The target is a bacteriocin immunity protein from Streptococcus.

Target sequence: MMLSLNNRDNMLEQIYDLILDSDISDAEREIFLEAKKQLENNSDYLYVVSNLKTSLSPLALQFKLSKKTLHFYGELQKQFPVKDKLWRPGGIFF

Starting binder sequence: QDEEDDDDDDDDEEDEAEIFYLRAKIVVNDLYEWYENVDNPEEKEKLIDRAIQIISNLKKYPDNDDDDDLYGKLIKELIELIEKFFDDDQ

Predicted complex (target, then binder):
């Protein structure tokens, strides 16, 4: 059952589970460790989500996401769609 | 009925096909979102290069069950994005 990602505690639980998964790559784990650090430093939640999406996007485009990360990324797209570039800082520089 | 039980793992195969389609759908979604939100022409060109690469990858998997509509639809969407890029470049 997929947890809602609009809740900071649910996001942290998902990130902990992803970090400990034996199937994810080192590149994926590093991305999730950074997200964990940002959440612990009380970074803006949408900023953390944006960083996750922009960091995971190159791996997704190369078909390199692990199965568990793929489902997580799909939920990020679904729950946090990019609708208008006017509110989005920076673009897709990875 | 002699070999009914040989493929009891159909759920695993369907999960894998579902995963592959999910990967491709996520990528097409991602490319369209970034293309519409990127102002830098060099970054737009990188997105188009990746769209071309993904079409090549999708063509490596011919459909054994005549499900060309699923992958064909994604390839058509990627071709439309590429065509949009060249139209915008004029």
């Amino acid at each position: 059952m997929m947890l809602s990602l609009n809740n900071r505690d649910n996001m942290l639980e998902q990130i902990y589970d992803l970090i400990l998964d034996s199937d994810i790559s080192d590149a994926e784990r590093e991305i999730f460790l950074e997200a964990k650090k940002q959440l612990e430093n009380n970074s803006d939640y949408l900023y953390v989500v944006s960083n996750l999406k922009t960091s995971l996007s190159p791996l997704a485009l190369q078909f390199k996401l692990s199965k568990k990360t793929l489902h997580f990324y799909g939920e990020l797209q679904k729950q946090f769609p990019v609708k208008d570039k006017l509110w989005r800082p920076g673009g897709i520089f990875f | 009925q002699d070999e009914e039980d040989d493929d009891d793992d159909d759920d695993d195969e369907e999960d894998e096909a579902e995963i592959f389609y999910l990967r491709a759908k996520i990528v097409v979604n991602d490319l369209y979102e970034w293309y519409e939100n990127v102002d830098n022409p060099e970054e737009k060109e990188k997105l188009i290069d990746r769209a071309i690469q993904i079409i090549s990858n999708l063509k490596k998997y011919p459909d054994n069950d005549d499900d060309d509509d699923l992958y064909g639809k994604l390839i058509k969407e990627l071709i439309e994005l590429i065509e949009k890029f060249f139209d915008d470049d004029q």

Every structure and binding effect described here is a model's prediction, and none should be taken as an experimental result.

Leu22, in the binder's first helix, rests against the target's Leu70 and His71. Does Leu22Tyr help or hurt? It hurts, and the predicted loss is large. The model can no longer place the binder with any certainty, so there are no new contacts to inspect. The ring may lack room among its present neighbours, which include the binder's Ile26. The starting sequence remains the working design.

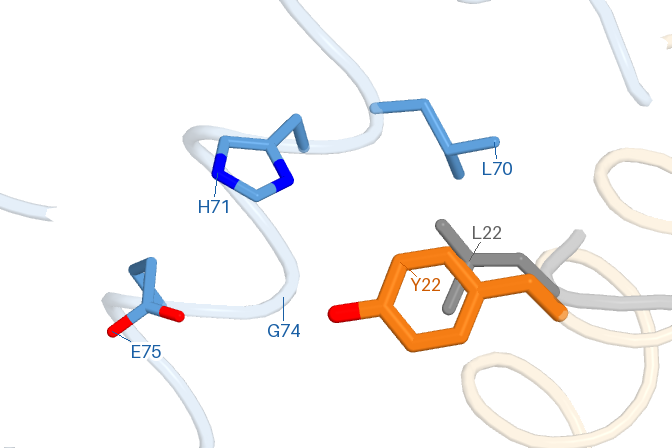
Leu22Tyr near the target's Leu70 and His71, with the old side chain gray, the new one orange and target residues blue. Here and below, any dashes link polar atoms that lie close in one sampled model; the text counts only contacts that most of the models share.

Further along that helix, the binder's Asp30 hydrogen-bonds to the target's Ser57 and Tyr73. Does the binder bind better with Asp30Ala? No, it is predicted to bind worse, and its position becomes uncertain. A methyl group cannot accept hydrogen bonds from those two hydroxyls, which probably explains the loss. Asp30 stays.

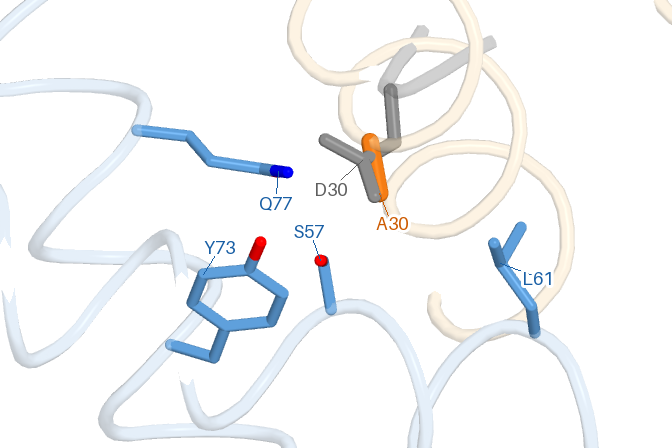
Asp30Ala beside the target's Ser57 and Tyr73.

One mutant combines Ile19Phe, Ile26Leu, Asp30His and Glu33Trp along the first helix. On the target, Ile19 touches Lys67 and His71; Ile26 meets Leu70, Tyr73, Gly74 and Gln77; Asp30 bonds to Ser57 and Tyr73; and Glu33 touches Val82. Is binding tightened or loosened? Greatly loosened, by the look of the prediction, with no dependable binding arrangement. Three new rings and the loss of the aspartate could each be disruptive, but their effects cannot be separated. All four are dropped.

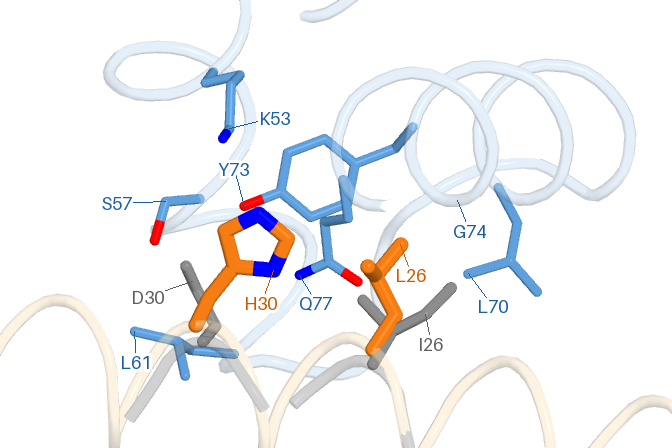
Asp30His and Ile26Leu, overlaid on the earlier complex near the target's Ser57, Leu70, Tyr73 and Gln77.

Also in the first helix, the binder's Ala24 grazes the target's Phe63, and Val27 lies against the target's Leu61 and Phe63. Do Ala24Arg and Val27Ser help or hurt? Together they are predicted to hurt badly, leaving the binder without a clear placement. A charge and a hydroxyl would both be poor company for this greasy patch, though either mutation might be the main cause. Neither is kept.

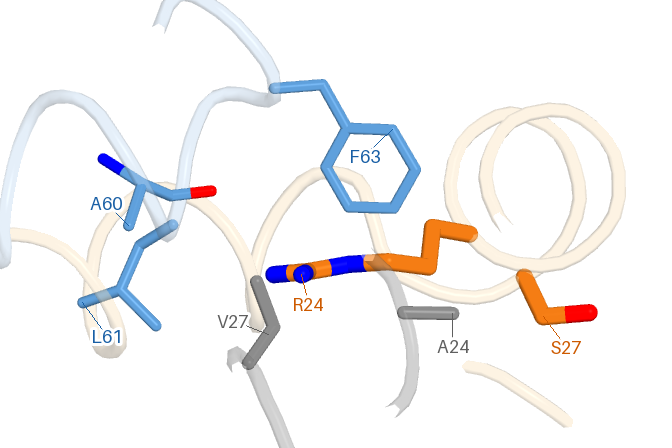
Val27Ser and Ala24Arg, overlaid on the earlier complex near the target's Leu61 and Phe63.

The binder's Arg23, in the same helix, lies along the target's Phe63 and Leu70 and hydrogen-bonds to the backbone of the target's Leu65. Is binding better with Arg23Trp? No, the model expects it to be worse. Tryptophan keeps both nonpolar contacts but bonds to the backbone of the target's Ala60 instead. The binder shifts, and its Val27 loses the target's Phe63. The rigid ring seems a poorer fit than arginine's flexible chain and polar tip, so Arg23 stays.

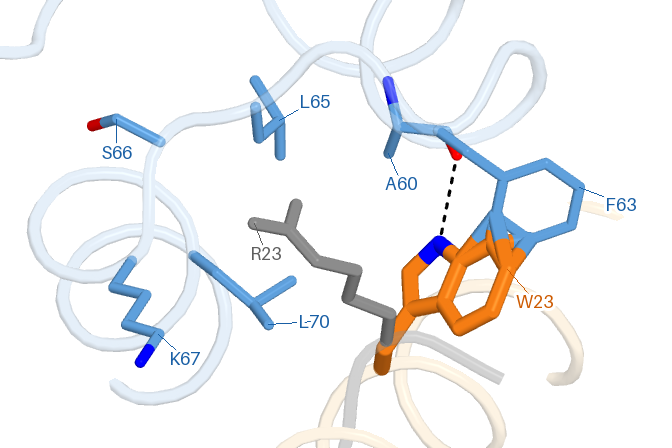
Arg23Trp among the target's Ala60, Phe63, Leu65 and Leu70.

In the binder's second helix, Ile54 only brushes the target's Phe63. With Ile54Val, is binding tightened or loosened? Tightened, according to the prediction. Valine itself just skims the target's Leu61, but the binder settles differently. Its Asn57 and Leu58 now reach the target's Phe63, and Asn57 bonds to the backbone of the target's Leu61, while its Trp34 loses a hydrogen bond to the target's Ser57. Removing one methyl group may let the second helix approach more closely. Ile54Val enters the working design.

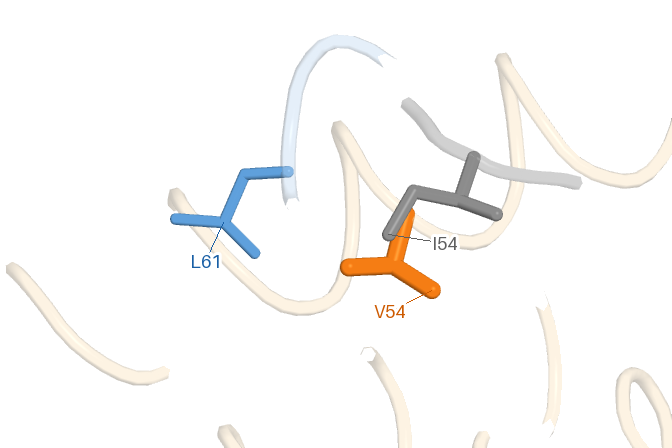
Ile54Val near the target's Leu61, with the old binder overlaid on the new complex.

The binder's Asp8 and Asp12 lie in its opening loop and make no lasting target contact. Its Leu22 touches the target's Leu70 and His71, and its Ile26 touches the target's Leu70, Tyr73 and Gly74, with a backbone bond to Gln77. Do Asp8Ser, Asp12Tyr, Leu22Trp and Ile26Leu help or hurt? They hurt severely in the model, which finds no reliable way to seat the binder. The two helix mutations are the likelier causes, since they reshape an existing contact surface, but neither is isolated here. The set is discarded.

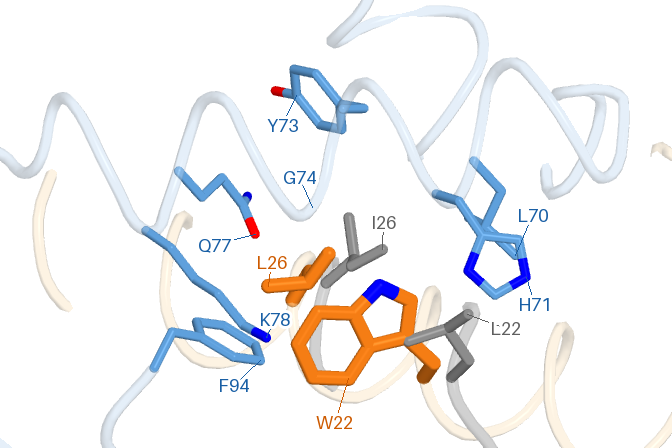
Ile26Leu and Leu22Trp, overlaid on the earlier complex near the target's Leu70, His71, Tyr73 and Gly74.

Asp11 sits in the same binder loop and has no regular partner on the target. Does the binder bind better with Asp11Glu? No, predicted binding is about the same. Glutamate keeps the charge and likewise stays clear of the target, so the extra carbon presumably has nothing to act on. The working design is unchanged.

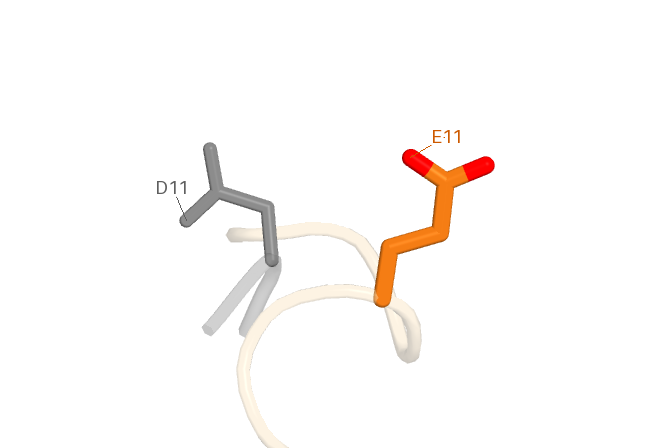
Asp11Glu, with the old binder overlaid on the new complex and no target residue near enough to draw.

The binder's Val27 still rests on the target's Leu61 and Phe63. With Val27Ala, is binding tightened or loosened? Tightened, by the look of the model. Alanine keeps both contacts, and the binder's Asp30 now touches the target's Leu61 too. A smaller nonpolar group probably lets the helix lie closer, and alanine also favors helical structure more than valine does. Val27Ala joins Ile54Val in the working design.

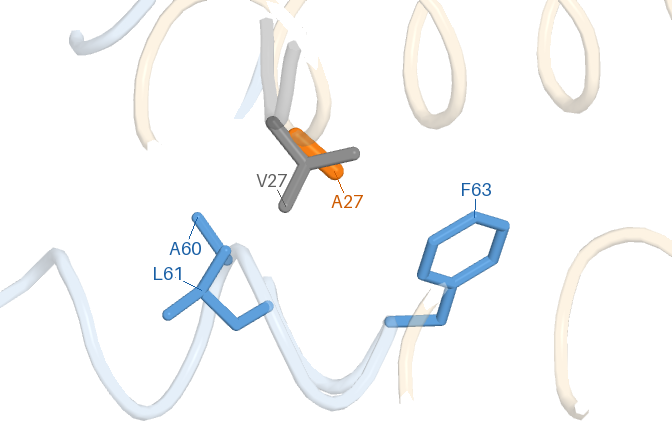
Val27Ala beside the target's Ala60, Leu61 and Phe63.

Phe85, in the binder's third helix, makes no consistent contact with the target. Does Phe85Tyr help or hurt? Neither, as far as the prediction shows. Tyrosine also stays off the target, although the binder moves. Its Trp34 gains the target's Thr54 and Ile92, and its Val54 gains the target's Phe63, while its Ala27, Asn29 and Asp30 each give up a contact. These exchanges may simply cancel. Phe85 is retained.

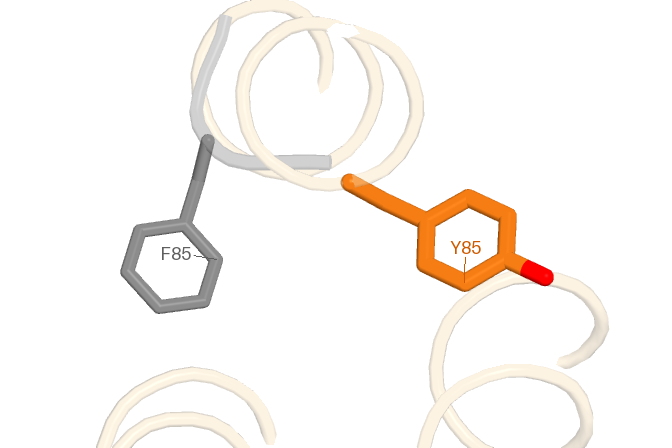
Phe85Tyr, with the old binder overlaid on the new complex and no target residue within drawing range.

Another mutant carries Lys25Trp, Asn29Leu and Glu36Trp in the first helix and Gln53Tyr in the second. On the target, Lys25 grazes Ile92, Phe93 and Phe94, Asn29 hydrogen-bonds to Gln77, and Gln53 skims Leu61 and Gln62; Glu36 has no lasting partner. Does the binder bind better with these four? No, far worse in the prediction, and where it sits becomes unclear. Leucine cannot replace the asparagine's side-chain hydrogen bond, and the rings add much bulk, but no single cause can be assigned. None is adopted.

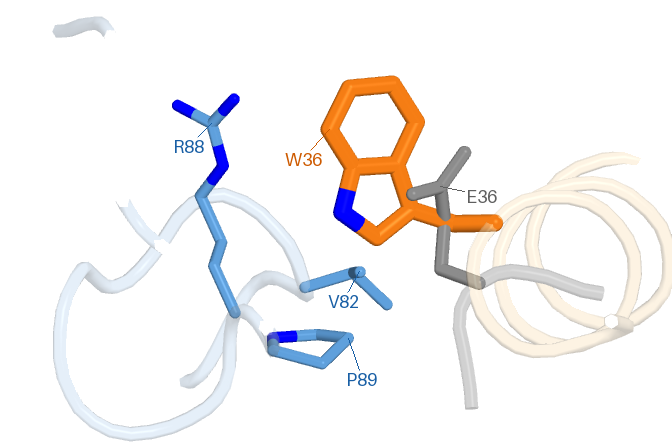
Glu36Trp near the target's Val82, Arg88 and Pro89.

The binder's Glu4 lies in the opening loop, free of any regular target contact, while its Ala27 meets the target's Leu61 and Phe63. With Glu4Asn and Ala27Tyr, is binding tightened or loosened? Sharply loosened, the model suggests, and it offers no trustworthy complex. Tyrosine is the natural suspect, because a position that benefits from trimming valine is unlikely to have room for a ring. The loop mutation is not tested separately, and both are dropped.

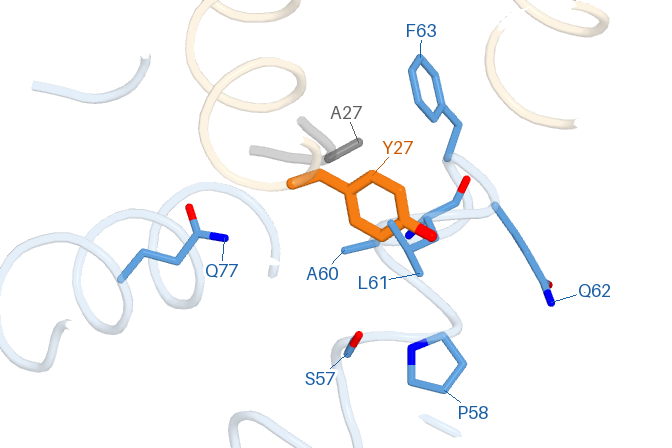
Ala27Tyr, overlaid on the earlier complex near the target's Ala60, Leu61 and Phe63.

Now take Ile19Leu, Phe20Met, Ile26Met and Phe85Tyr together. On the target, Ile19 touches Lys67, Phe20 touches Phe63, and Ile26 meets Leu70, Tyr73, Gly74 and Gln77; Phe85 stays clear. Do they help or hurt? They hurt, by a wide predicted margin. The methionines keep their predecessors' partners, but Leu19 moves to the target's Leu70 and the binder shifts. Its Leu22 loses the target's His71 and its Asn57 loses the target's Leu61 and Phe63, though its Trp34 and Val54 gain contacts. Since Phe85Tyr alone makes little difference, the first-helix mutations probably spoil the fit, even though all are nonpolar. The working design stands.

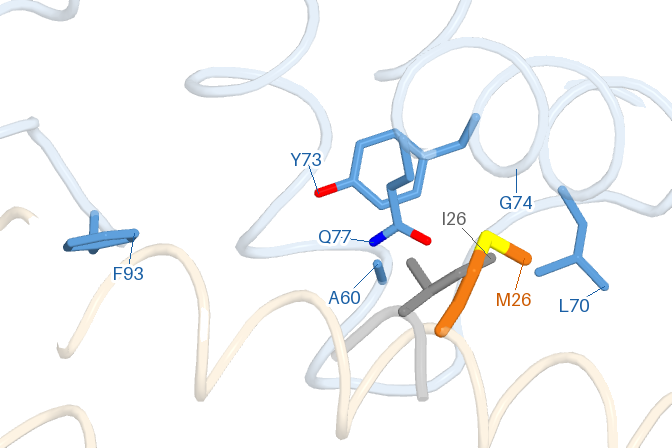
Ile26Met among the target's Leu70, Tyr73, Gly74 and Gln77.

The binder's Lys25 makes glancing contact with the target's Ile92, Phe93 and Phe94. Is binding better with Lys25Tyr alone? No, it is computed to be about the same. The ring finds no lasting hold on those nonpolar residues. As the binder shifts, its Ile19 gains the target's His71, its Glu33 loses a salt bridge to the target's Lys53, and its Leu81 leaves the target's Ile92. Position 25 appears to contribute little either way, and lysine stays.

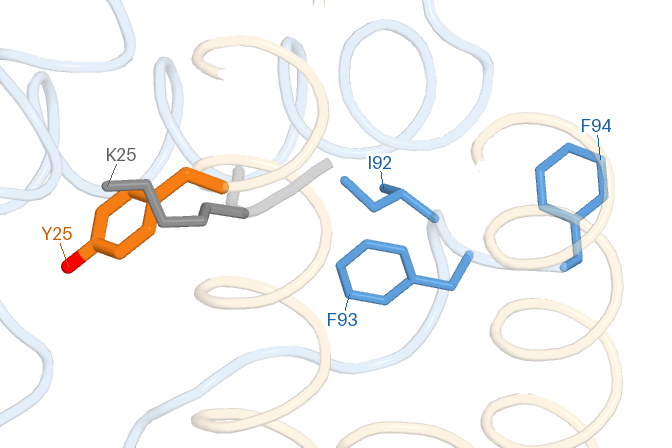
Lys25Tyr near the target's Ile92, Phe93 and Phe94.

The binder's Glu36, toward the end of the first helix, has no regular target partner. With Glu36Trp alone, is binding tightened or loosened? Seemingly neither, going by the prediction. The new ring touches the target's Trp87, but a contact at the rim may bury too little surface to matter. This also suggests that Glu36Trp is not by itself responsible for the loss in the mutant that carries it with Asn29Leu. It is not kept.

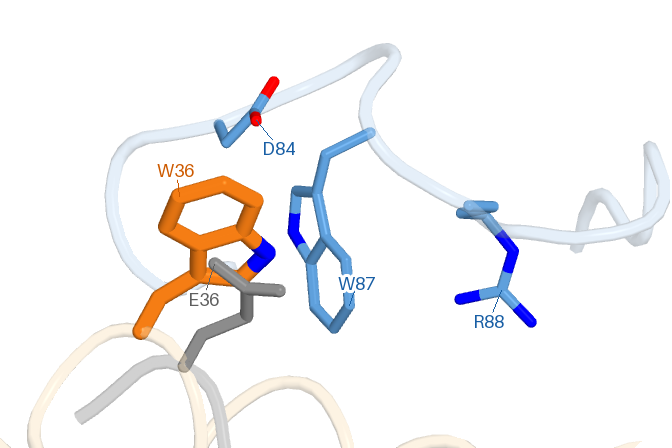
Glu36Trp beside the target's Asp84, Trp87 and Arg88.

The binder's Asn37, in the first helix, brushes the target's Val82, and its Arg50, in the second, lies against the target's Leu61. Do Asn37Met and Arg50Thr help or hurt? The pair is predicted to help. Met37 reaches the target's Val82, Lys85 and Arg88, with a backbone hydrogen bond to Arg88, while Thr50 keeps the Leu61 contact. The binder shifts: its Asp30 bonds to the target's Gln77 and its Trp34 meets the target's Pro89 and Gly90, though a few contacts go, including its Asn57 bond to the target's Leu61. Methionine's flexible chain may suit this target loop, and threonine removes a charge beside a leucine, but the credit cannot be divided. Both enter the working design.

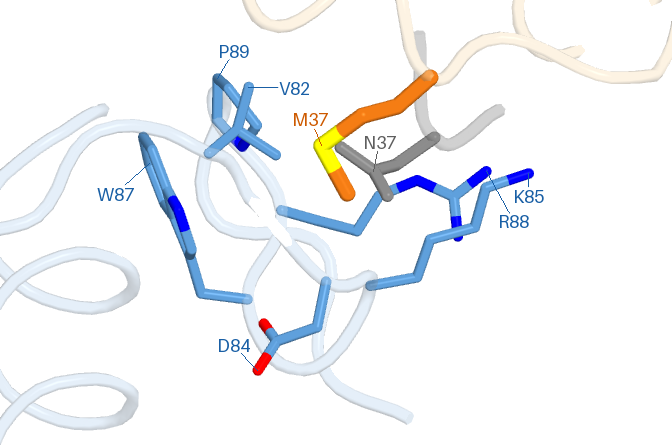
Asn37Met near the target's Val82, Lys85 and Arg88.

Consider Leu22Tyr, Ile26Val, Glu36Ala and Asp88Arg together. On the target, Leu22 touches Leu70 and His71, and Ile26 meets Leu70, Tyr73, Gly74 and Gln77. Glu36 and Asp88, the latter in the binder's tail, have no lasting contacts. Does the binder bind better with this set? Yes, better, the model predicts. Tyr22 keeps leucine's partners and adds the target's Gly74 and Phe94. Val26 gives up Gly74 but keeps Leu70, Tyr73 and the backbone bond to Gln77. Ala36 skims the target's Val82 and Leu86, and Arg88 of the binder stays clear. With a shift in position, the binder's Glu14 and Asn29 gain hydrogen bonds to the target's His71 and Gln77 respectively, while its Asp30 and Trp34 lose some contacts.

Leu22Tyr alone is strongly unfavorable in the starting design, so context matters. Position 26 lies one helical turn away, and shrinking it plausibly makes room for the ring, although other mutations also separate the two designs. All four are carried forward.

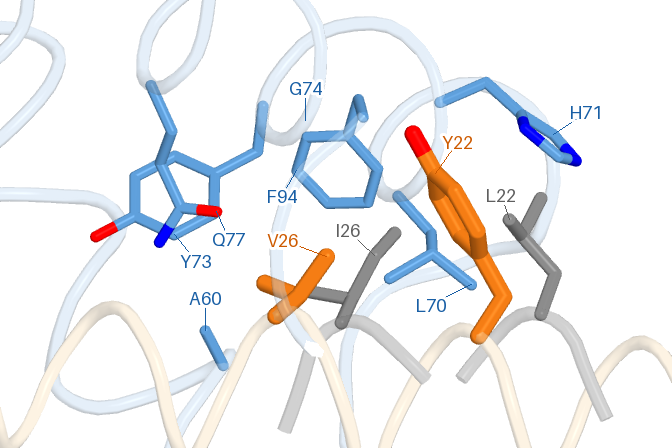
Ile26Val and Leu22Tyr near the target's Leu70, His71, Tyr73, Gly74 and Phe94.

On the target, the binder's loop residue Glu14 now touches Lys67 and bonds to His71, Ala27 touches Phe63, Ala36 grazes Val82 and Leu86, and third-helix Leu81 meets Pro89 and Ile92. With Glu14Tyr, Ala27Met, Ala36Trp and Leu81Tyr, is binding tightened or loosened? Much loosened, by the look of the prediction, with no convincing placement. Every side chain grows. Crowding at position 27 would agree with the earlier mutants, but the other three may contribute. The set is dropped.

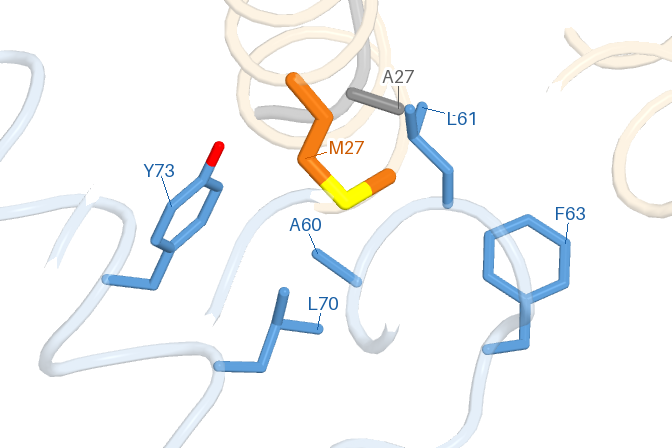
Ala27Met beside the target's Ala60, Leu61 and Phe63.

The binder's Arg23 still lies along the target's Phe63 and Leu70 and bonds to the backbone of the target's Leu65. Does Arg23Ile help or hurt? It is predicted to hurt greatly, and the model cannot settle on a complex. Isoleucine is short and branched and has no side-chain hydrogen-bond donor. Taken with the tryptophan result, this suggests that greasiness is not enough here and that arginine's reach and polar tip matter. Arg23 stays.

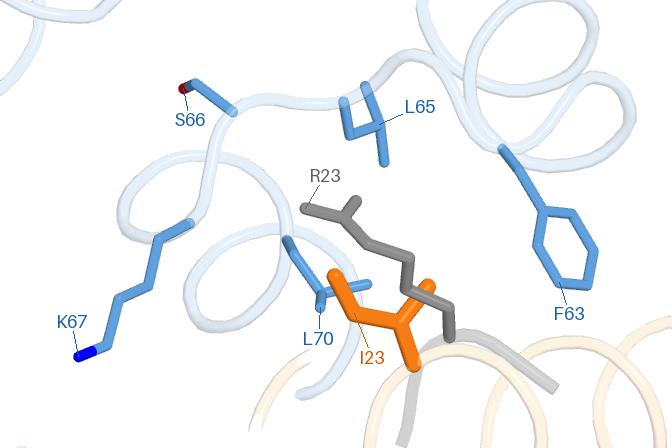
Arg23Ile, overlaid on the earlier complex near the target's Phe63, Leu65 and Leu70.

The best design overall is therefore the working design carrying Leu22Tyr, Ile26Val, Val27Ala, Glu36Ala, Asn37Met, Arg50Thr, Ile54Val and Asp88Arg. It is predicted to bind far better than the start, and the model is confident of its interface.

Final binder sequence: QDEEDDDDDDDDEEDEAEIFYYRAKVAVNDLYEWYAMVDNPEEKEKLIDTAIQVISNLKKYPDNDDDDDLYGKLIKELIELIEKFFDRDQ

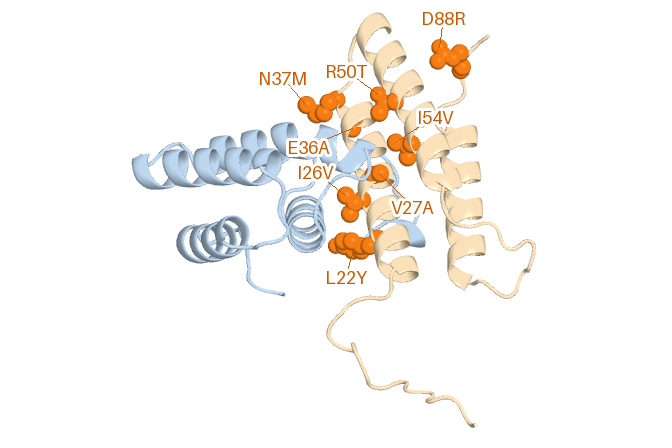
The whole final complex, with the target pale blue, the binder pale orange and side chains that differ from the start as orange spheres.

For this target, the predictions favor a close-lying helix with two polar anchors. Binder position 23 wants arginine, which spans the target's Phe63 and Leu70 and bonds to the Leu65 backbone. Position 30 wants aspartate, facing the hydroxyls of the target's Ser57 and Tyr73. Between them, position 27 does best with alanine against the target's Phe63, and valine at 54 appears to help the second helix reach the same patch.

With support only from combined mutations, the predictions also favor tyrosine at 22 alongside valine at 26, over the target's Leu70 to Gly74, and methionine at 37 with threonine at 50. Around this core, the binder's Glu14, Asn29 and Glu33 supply polar partners for the target's His71, Gln77, and Lys53 and Arg88, respectively.

The predictions disfavor replacing either anchor with a nonpolar residue, and every mutant with a bulky or polar side chain at 27 fares badly. They also argue against enlarging position 22 without making room nearby, or adding several large residues at once. Single rings at 25, 36 or 85 bring no expected gain. Small, well-fitting side chains at the centre, with the hydrogen bonds preserved, give the best predicted binding.